Scientist: The target is dihydroneopterin aldolase from Sphingomonas sanxanigenens: MAAAPGRMLLFVRGLEVAASVGIYPDERRARQTLLVDAELEVDPPRADTIGETVDYDLVPRTVERLLAAQHYDLVEIIAMTLADALLEDRRVHRVRVCLTKPGAMPGDAVAGAVWRAGRE

The starting nanobody, numbered sequentially along its chain, is: QVQLQESGGGLVQAGGSLRLSCAASGITLSRNIMAWYRQTPGKQRERIAIILPGGYTDYVDSVKGRFTISRDDAKNTMYLQMNSLIPEDTAVYYCNLLRLAGKSDDDFWGRGTQVTVSS

This is the structural model for those sequences.
């Protein structure tokens, strides 16, 4: 009995981006910092070559494009949109996105959203 | 290669309705941001409606309540339902796709379809 094939998690953590997000008028006129963490469940590489891995620069490119396209009222919509977009690469089977809005809470407290998505 | 093709334009009297379609090939609509733009001669294209991968939509004020953007993922087709048309809606309407998770950040555009609203 052979063991089941493993799955690989690639991740990006602590990515700072500037987002137009929030329901208040001032938030439409100025961008605020958003922290992005993403985990991608991908096929493991079959050879020791860069072409056999998912390029994790995919995450910053994708999030910058979706943030440039539109203002978002809710960070939840950003998280869901980012996850759906990252699943376009067929080698990506599941995505976990965590968005943190620093300074949304007093002191050192942070608030944010986590979204998980995958293909069936 | 990505292709977007609009259809459904034409001449309609004020108060009437039209439904525009944008069929896509070479790319999946449901993973990307889709939009309708319109352009009158001598003016820049204006984005009038947008739909996100999760199905969220937004509109410019001038069409809100009259136009509805939608998507049929099985047909890989986006729609614009236009009701209560007025002469100011006369324009060429363009389908747009913004690819989110590609190496290239090119937008994709259809060739446009003419909508003419007579008074």
């Amino acid at each position: 009995m052979a063991a089941a094939p493993g799955r690989m998690l690639l991740f990006v953590r602590g990515l700072e981006v500037a987002a137009s997000v929030g329901i208040y008028p001032d938030e439409r006129r100025a961008r605020q910092t958003l922290l992005v963490d993403a985990e991608l469940e991908v096929d493991p590489p079959r050879a020791d070559t860069i072409g056999e891995t998912v390029d994790y620069d995919l995450v910053p490119r994708t999030v910058e494009r979706l943030l440039a396209a539109q203002h978002y009222d809710l960070v939840e919509i950003i998280a869901m949109t980012l996850a759906d977009a990252l699943l376009e690469d067929r080698r990506v089977h599941r995505v976990r996105v965590c968005l943190t809005k620093p300074g949304a809470m007093p002191g050192d407290a942070v608030a944010g959203a986590v979204w998980r998505a995958g293909r069936e | 290669q990505v292709q977007l093709q609009e259809s459904g334009g034409g001449l309609v009297q004020a108060g009437g309705s039209l439904r525009l379609s944008c069929a896509a090939s070479g790319i999946t609509l449901s993973r990307n941001i889709m939009a309708w733009y319109r352009q009158t001669p001598g003016k820049q294209r204006e984005r009038i409606a947008i739909i996100l991968p999760g199905g969220y939509t937004d509109y410019v004020d001038s069409v809100k309540g009259r136009f509805t953007i939608s998507r049929d993922d099985a047909k890989n087709t986006m729609y614009l339902q236009m009701n209560s048309l007025i002469p100011e809606d006369t324009a060429v309407y363009y389908c747009n796709l913004l690819r989110l998770a590609g190496k290239s950040d090119d937008d994709f555009w259809g060739r446009g379809t003419q909508v003419t609203v007579s008074s």

Colleague: All structures and binding outcomes here are computed predictions, not assay measurements.

Scientist: Would you expect Y56F+L98K+G102A to destabilise the complex?

Colleague: Yes, severely, by prediction. In the starting design, our reference, CDR2's Y56 rests against target I77, while in CDR3, L98 grazes target R65 and A69 and G102's backbone hydrogen-bonds to R65. The variant cannot be placed reliably. A lysine near R65 might be repelled, but the three substitutions can't be separated.

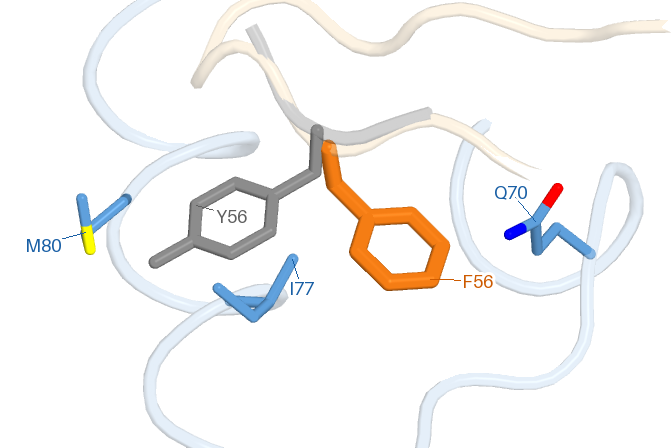
Y56F overlaid on the reference pose near target Q70, I77 and M80, with the old side chain gray, the new orange and target residues blue. In every panel, a dashed line is a polar contact in that particular model; the discussion ignores those that don't recur across predictions.

Scientist: Does N32H+L100I improve binding, or is it a liability?

Colleague: It's a large predicted liability. CDR1's H32 keeps the asparagine's hydrogen bond to target E88. In CDR3, I100 still touches target R65, L66 and A85, but loses leucine's backbone hydrogen bond to target T62. Such small contact changes hardly explain the drop.

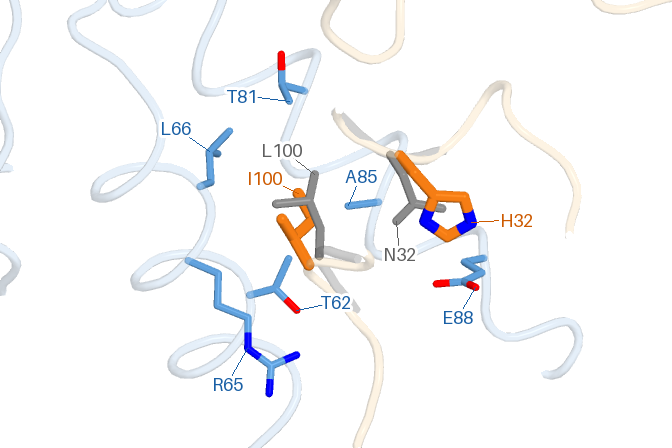
L100I and N32H with target T62, R65, L66, A85 and E88.

Scientist: How does R31N+G102D+D105I change affinity?

Colleague: It probably lowers it sharply, and no convincing complex emerges. Asparagine cannot make the salt bridge from CDR1's R31 to target D84, and aspartate adds bulk and charge where G102's backbone meets target R65. CDR3's D105 has no consistent contact to lose.

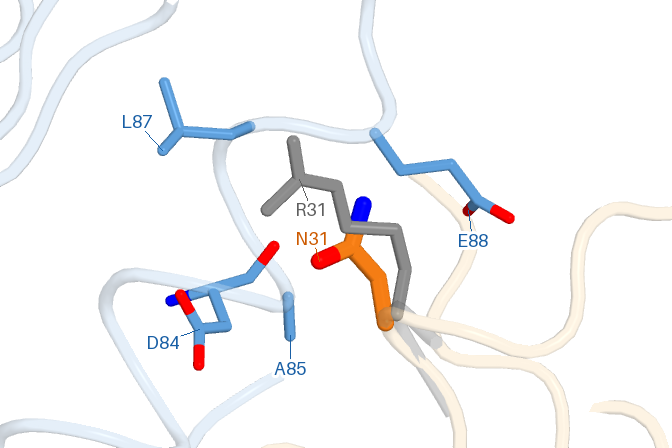
R31N overlaid on the reference pose beside target D84, L87 and E88.

Scientist: Is I33A+P53E+Y56F an upgrade?

Colleague: No, a steep predicted downgrade, with the docking left uncertain. CDR1's I33 only brushes the target, and F56 removes just a hydroxyl from the ring beside target I77. CDR2's P53 lies against target T81 and D84, so a glutamate there could be repelled by the aspartate.

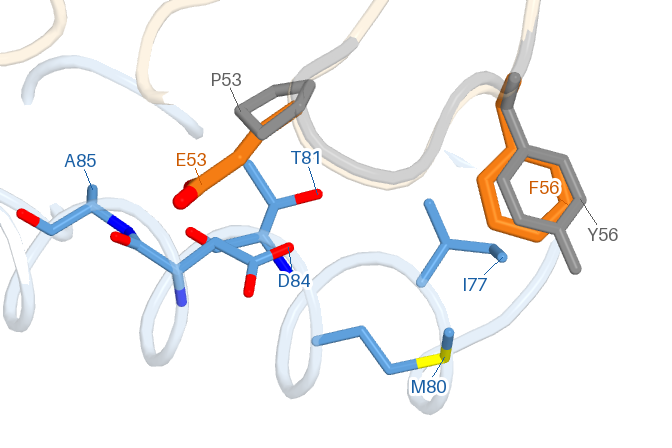
Y56F and P53E overlaid on the reference pose near target I77, M80, T81 and D84.

Scientist: Is R31Y+K103P something I'd regret ordering, binding-wise?

Colleague: No, predicted binding improves, and this becomes the reference. Binder R31 bonds to target D84 but sits near the like-charged R119. Tyrosine gives up those bonds and lies against target L87 and E88, plausibly trading mixed electrostatics for ring packing. In CDR3, P103 loses lysine's backbone hydrogen bond to target R65 but may stiffen the loop. Either could be responsible.

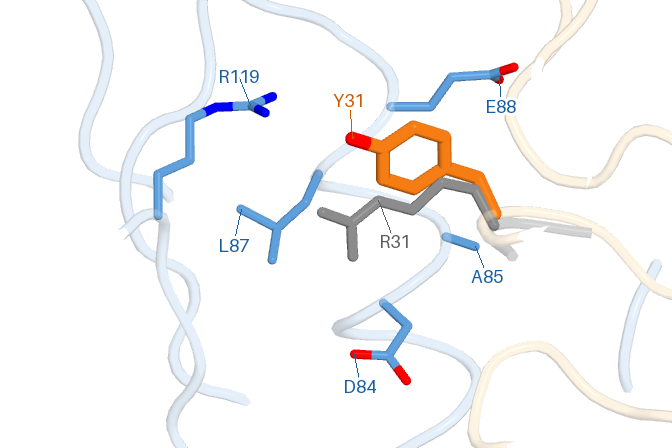
R31Y among target D84, L87, E88 and R119.

Scientist: Does T28V+Y31T+I33V give better affinity than the reference?

Colleague: No, much poorer predicted affinity. In CDR1, T31 hydrogen-bonds to target E88 but no longer reaches L87, and both valines lose their predecessors' faint contacts. Binder P53 also comes away from target D84. Smaller side chains seem to cover this surface too thinly.

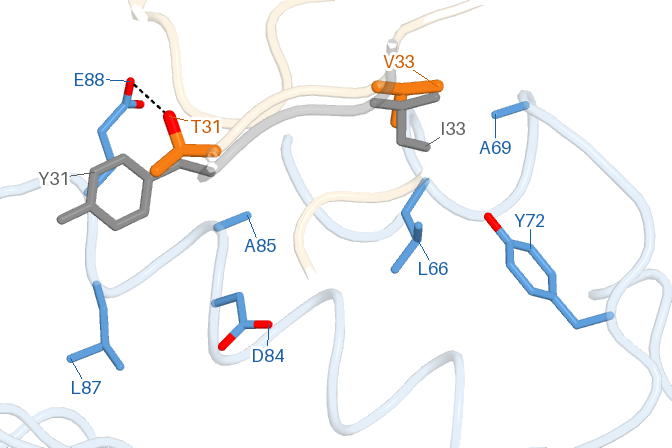
Y31T and I33V with target L66, A69, Y72, L87 and E88.

Scientist: Would you expect L100F+G102R to destabilise the complex?

Colleague: Yes, the modelled complex is much less stable, with no trustworthy arrangement. Binder L100 nestles among target R65, L66 and A85, where a ring may not fit. G102's backbone bonds to target R61 and R65, so arginine there would bring positive charges together.

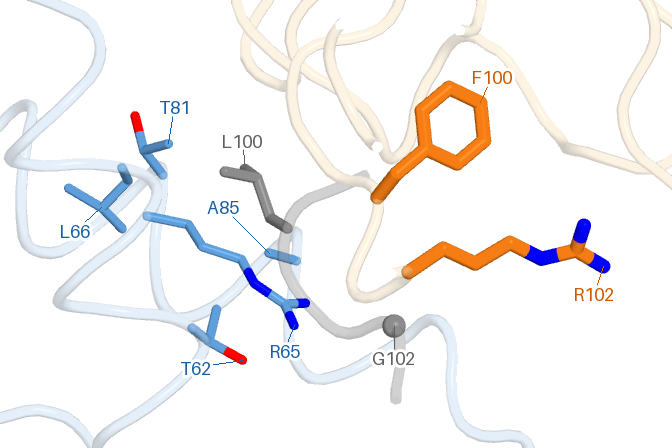
L100F and G102R overlaid on the reference pose near target T62, R65, L66 and A85.

Scientist: Does A101G+P103Y improve binding, or is it a liability?

Colleague: It's a serious predicted liability, and the binder's position becomes unclear. Both original CDR3 residues touch lightly, A101 along target L58, T62, A85 and their neighbours, and P103 at target R61 and R65. Adding glycine while removing proline may loosen the loop.

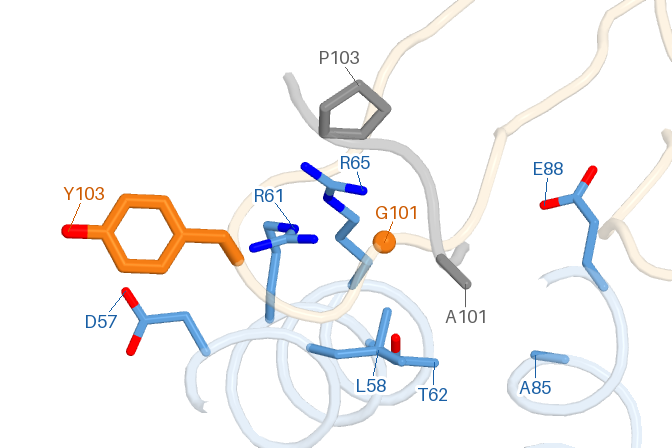
A101G and P103Y overlaid on the reference pose near target L58, R61, R65 and E88.

Scientist: How does P53D+Y56D change affinity?

Colleague: It probably lowers it greatly, leaving no credible binding mode. CDR2 gains two carboxylates, one replacing the proline against target T81 and D84, the other replacing the ring that skims target I77. Neither an acidic nor a greasy neighbour is likely to welcome them.

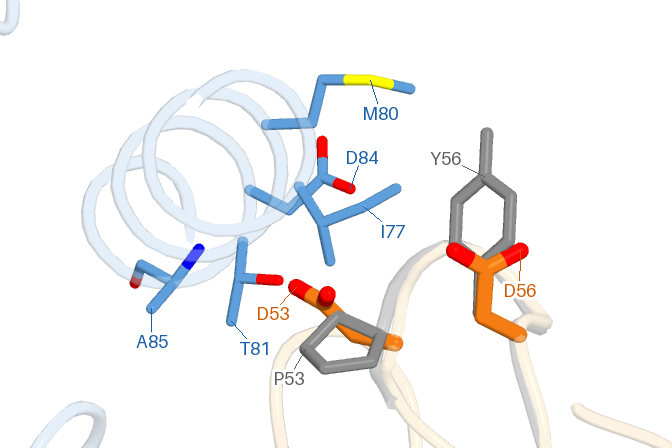
P53D and Y56D overlaid on the reference pose near target I77, T81 and D84.

Scientist: Is P53H+G102Q an upgrade?

Colleague: No, a major predicted downgrade, without a dependable placement. Both enlarge compact binder residues, P53 against target T81 and D84, and G102 beside target R61 and R65. Crowding is a plausible cause at either site.

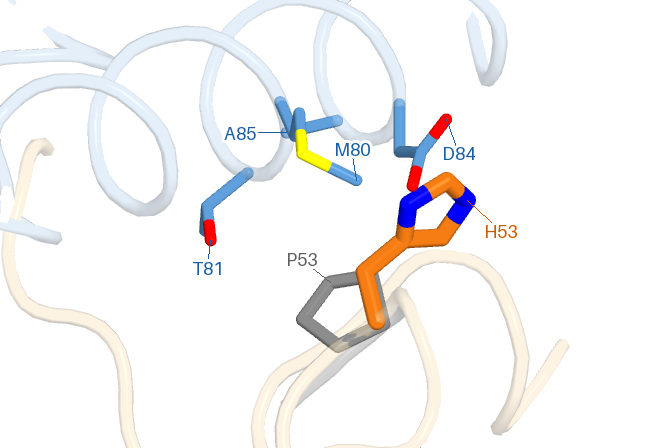
P53H overlaid on the reference pose near target M80, T81 and D84.

Scientist: Would I regret ordering L100R+P103G?

Colleague: Probably; predicted binding gets far worse and the pose is unresolved. Arginine puts a charge where the binder's leucine meets hydrophobic target L66 and A85, right beside positive R65. Glycine also removes whatever rigidity P103 gives CDR3.

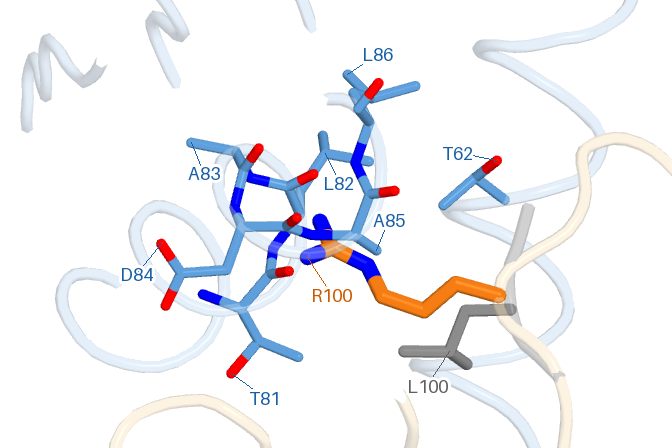
L100R overlaid on the reference pose near target T62, T81 and A85.

Scientist: Does Y31N+N32Y+L100I give better affinity than the reference?

Colleague: No, far poorer by prediction, and the model finds no firm docking. The binder loses its ring against target L87 and E88, gains bulk where N32 just reaches E88, and changes the leucine's shape at target L66 and A85. L100I now appears in two poor variants, though never alone.

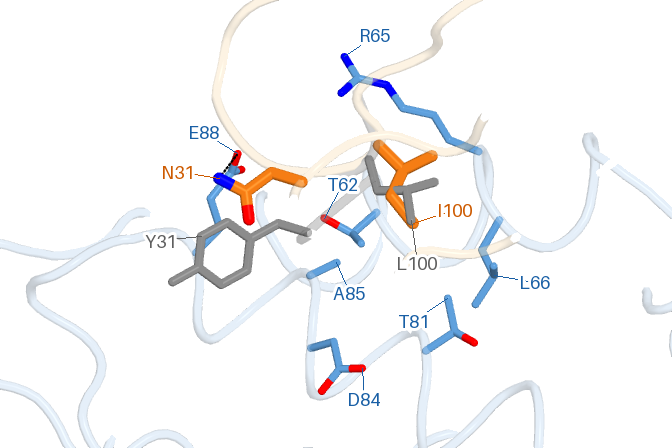
L100I and Y31N with target R65, L66, D84, A85 and E88.

Scientist: Would you expect S30R+G102A+D106P to destabilise the complex?

Colleague: No, it is likely stabilised, and this variant becomes the reference. In CDR3, A102 keeps glycine's backbone bonds to target R61 and R65, and P106 leans on R65, whereas the aspartate had no steady contact. Both may help hold the loop's shape. CDR1's position 30 makes no lasting contact either way. Elsewhere, framework R47 gains a hydrogen bond to target Q70, and CDR3's R99 settles against target E88. G102A also featured in the first variant, so it is evidently tolerable in the right company.

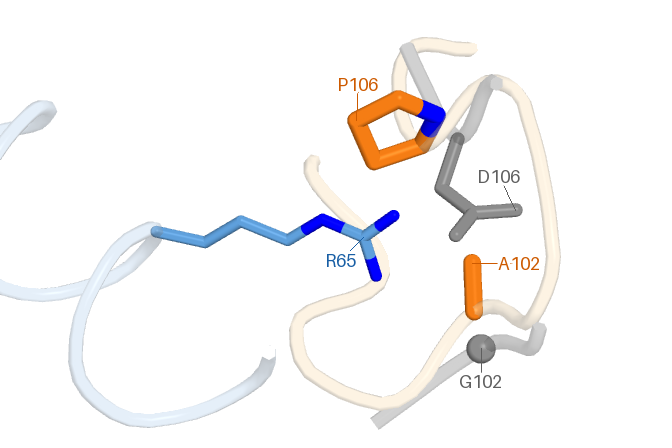
G102A and D106P beside target R65.

Scientist: Does Y31H+R99P improve binding, or is it a liability?

Colleague: It's a heavy predicted liability. Binder H31 hydrogen-bonds to target D84 but gives up tyrosine's contacts with L87 and R119. P99 gains a backbone bond to target R65 but forfeits the salt bridge to E88. Despite some new packing elsewhere, the binder's R47, L52 and L100 lose links to target Q70, Y72 and R65 respectively, suggesting the whole interface shifts.

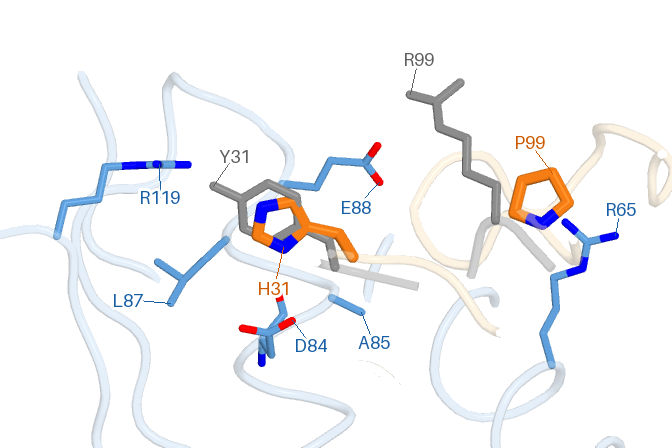
Y31H and R99P with target R65, D84, L87, E88 and R119.

Scientist: How does P53N+L98V change affinity?

Colleague: It probably lowers it substantially. Locally things look good: binder N53 adds hydrogen bonds to target T81 and D84, V98 sits closer against target R65, and binder D107 gains a salt bridge to R65. But CDR3 loses L100's backbone bond to R65, A102's to target R61, and R99's packing against target E88. The new contacts apparently don't repay that rearrangement.

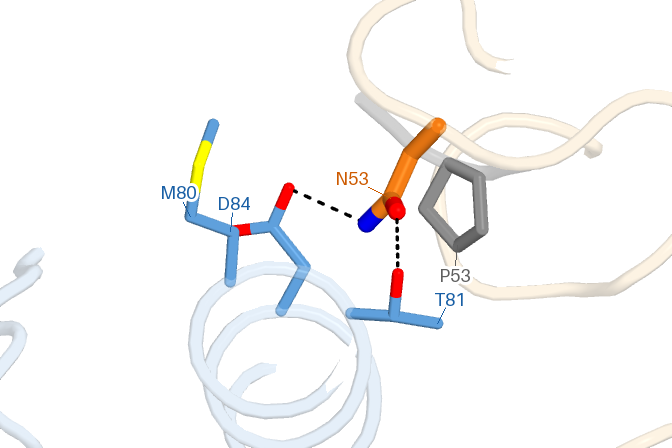
P53N beside target M80, T81 and D84.

Scientist: Is I27L+D58N+L100K an upgrade?

Colleague: No, a large predicted downgrade, with no reliable bound structure. CDR1's I27 and CDR2's D58 only graze target E88 and Q70 respectively. The likelier culprit is K100, which brings a positive charge to the leucine's site among target R65, L66 and A85.

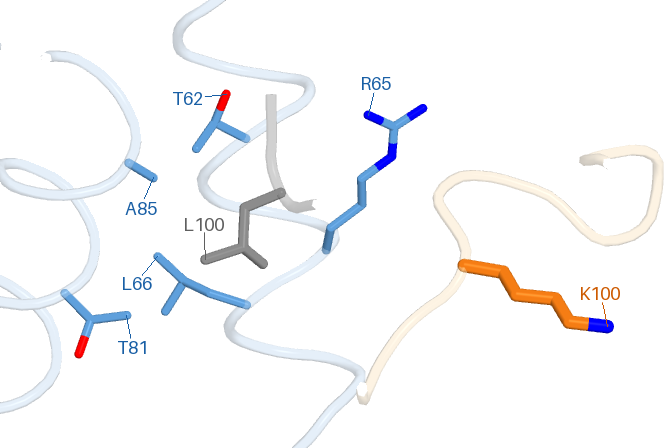
L100K overlaid on the reference pose near target R65, L66 and A85.

Scientist: Which design comes out best overall?

Colleague: The one carrying S30R+R31Y+G102A+K103P+D106P, which has a confidently modelled interface and far better predicted binding than the start: QVQLQESGGGLVQAGGSLRLSCAASGITLRYNIMAWYRQTPGKQRERIAIILPGGYTDYVDSVKGRFTISRDDAKNTMYLQMNSLIPEDTAVYYCNLLRLAAPSDPDFWGRGTQVTVSS

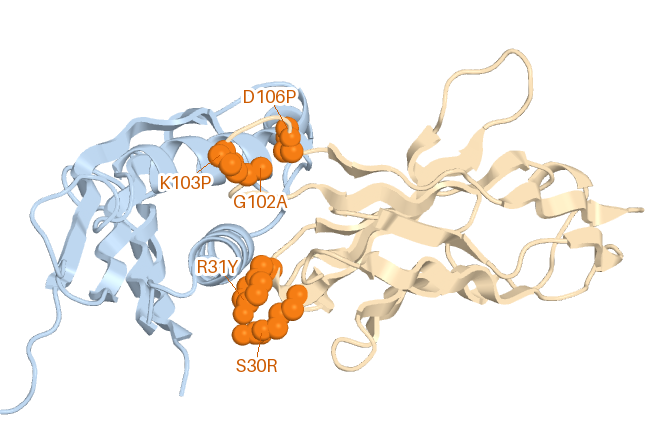
The final complex, with the target pale blue, the binder pale orange and side chains that differ from the start as orange spheres.

Scientist: So what does this target want from a binder?

Colleague: The predictions favor a CDR3 fitted closely around target R65. The backbones of binder L100, A102 and S104 hydrogen-bond to it, with A102 also reaching target R61. That loop does best with leucine at 100 against target L66 and A85, a small residue at 102, and prolines at 103 and 106. Target E88 is met by a salt bridge from binder R99 and by Y31, whose ring also covers target L87 and whose hydrogen bond reaches R119. In CDR2, compact P53 sits against target T81 and D84, while I50, L52 and Y56 cover target Q70, Y72, I77 and M80. Framework R47 adds hydrogen bonds to target A69 and Q70.

Since substitutions always come in groups, the cautions are inferences. The predictions disfavor replacing binder L100 or P53, putting anything larger than alanine at 102, and shrinking Y31. They also argue against bringing like charges close to target R65 or D84, and against chasing new hydrogen bonds at the expense of existing packing and CDR3's backbone contacts.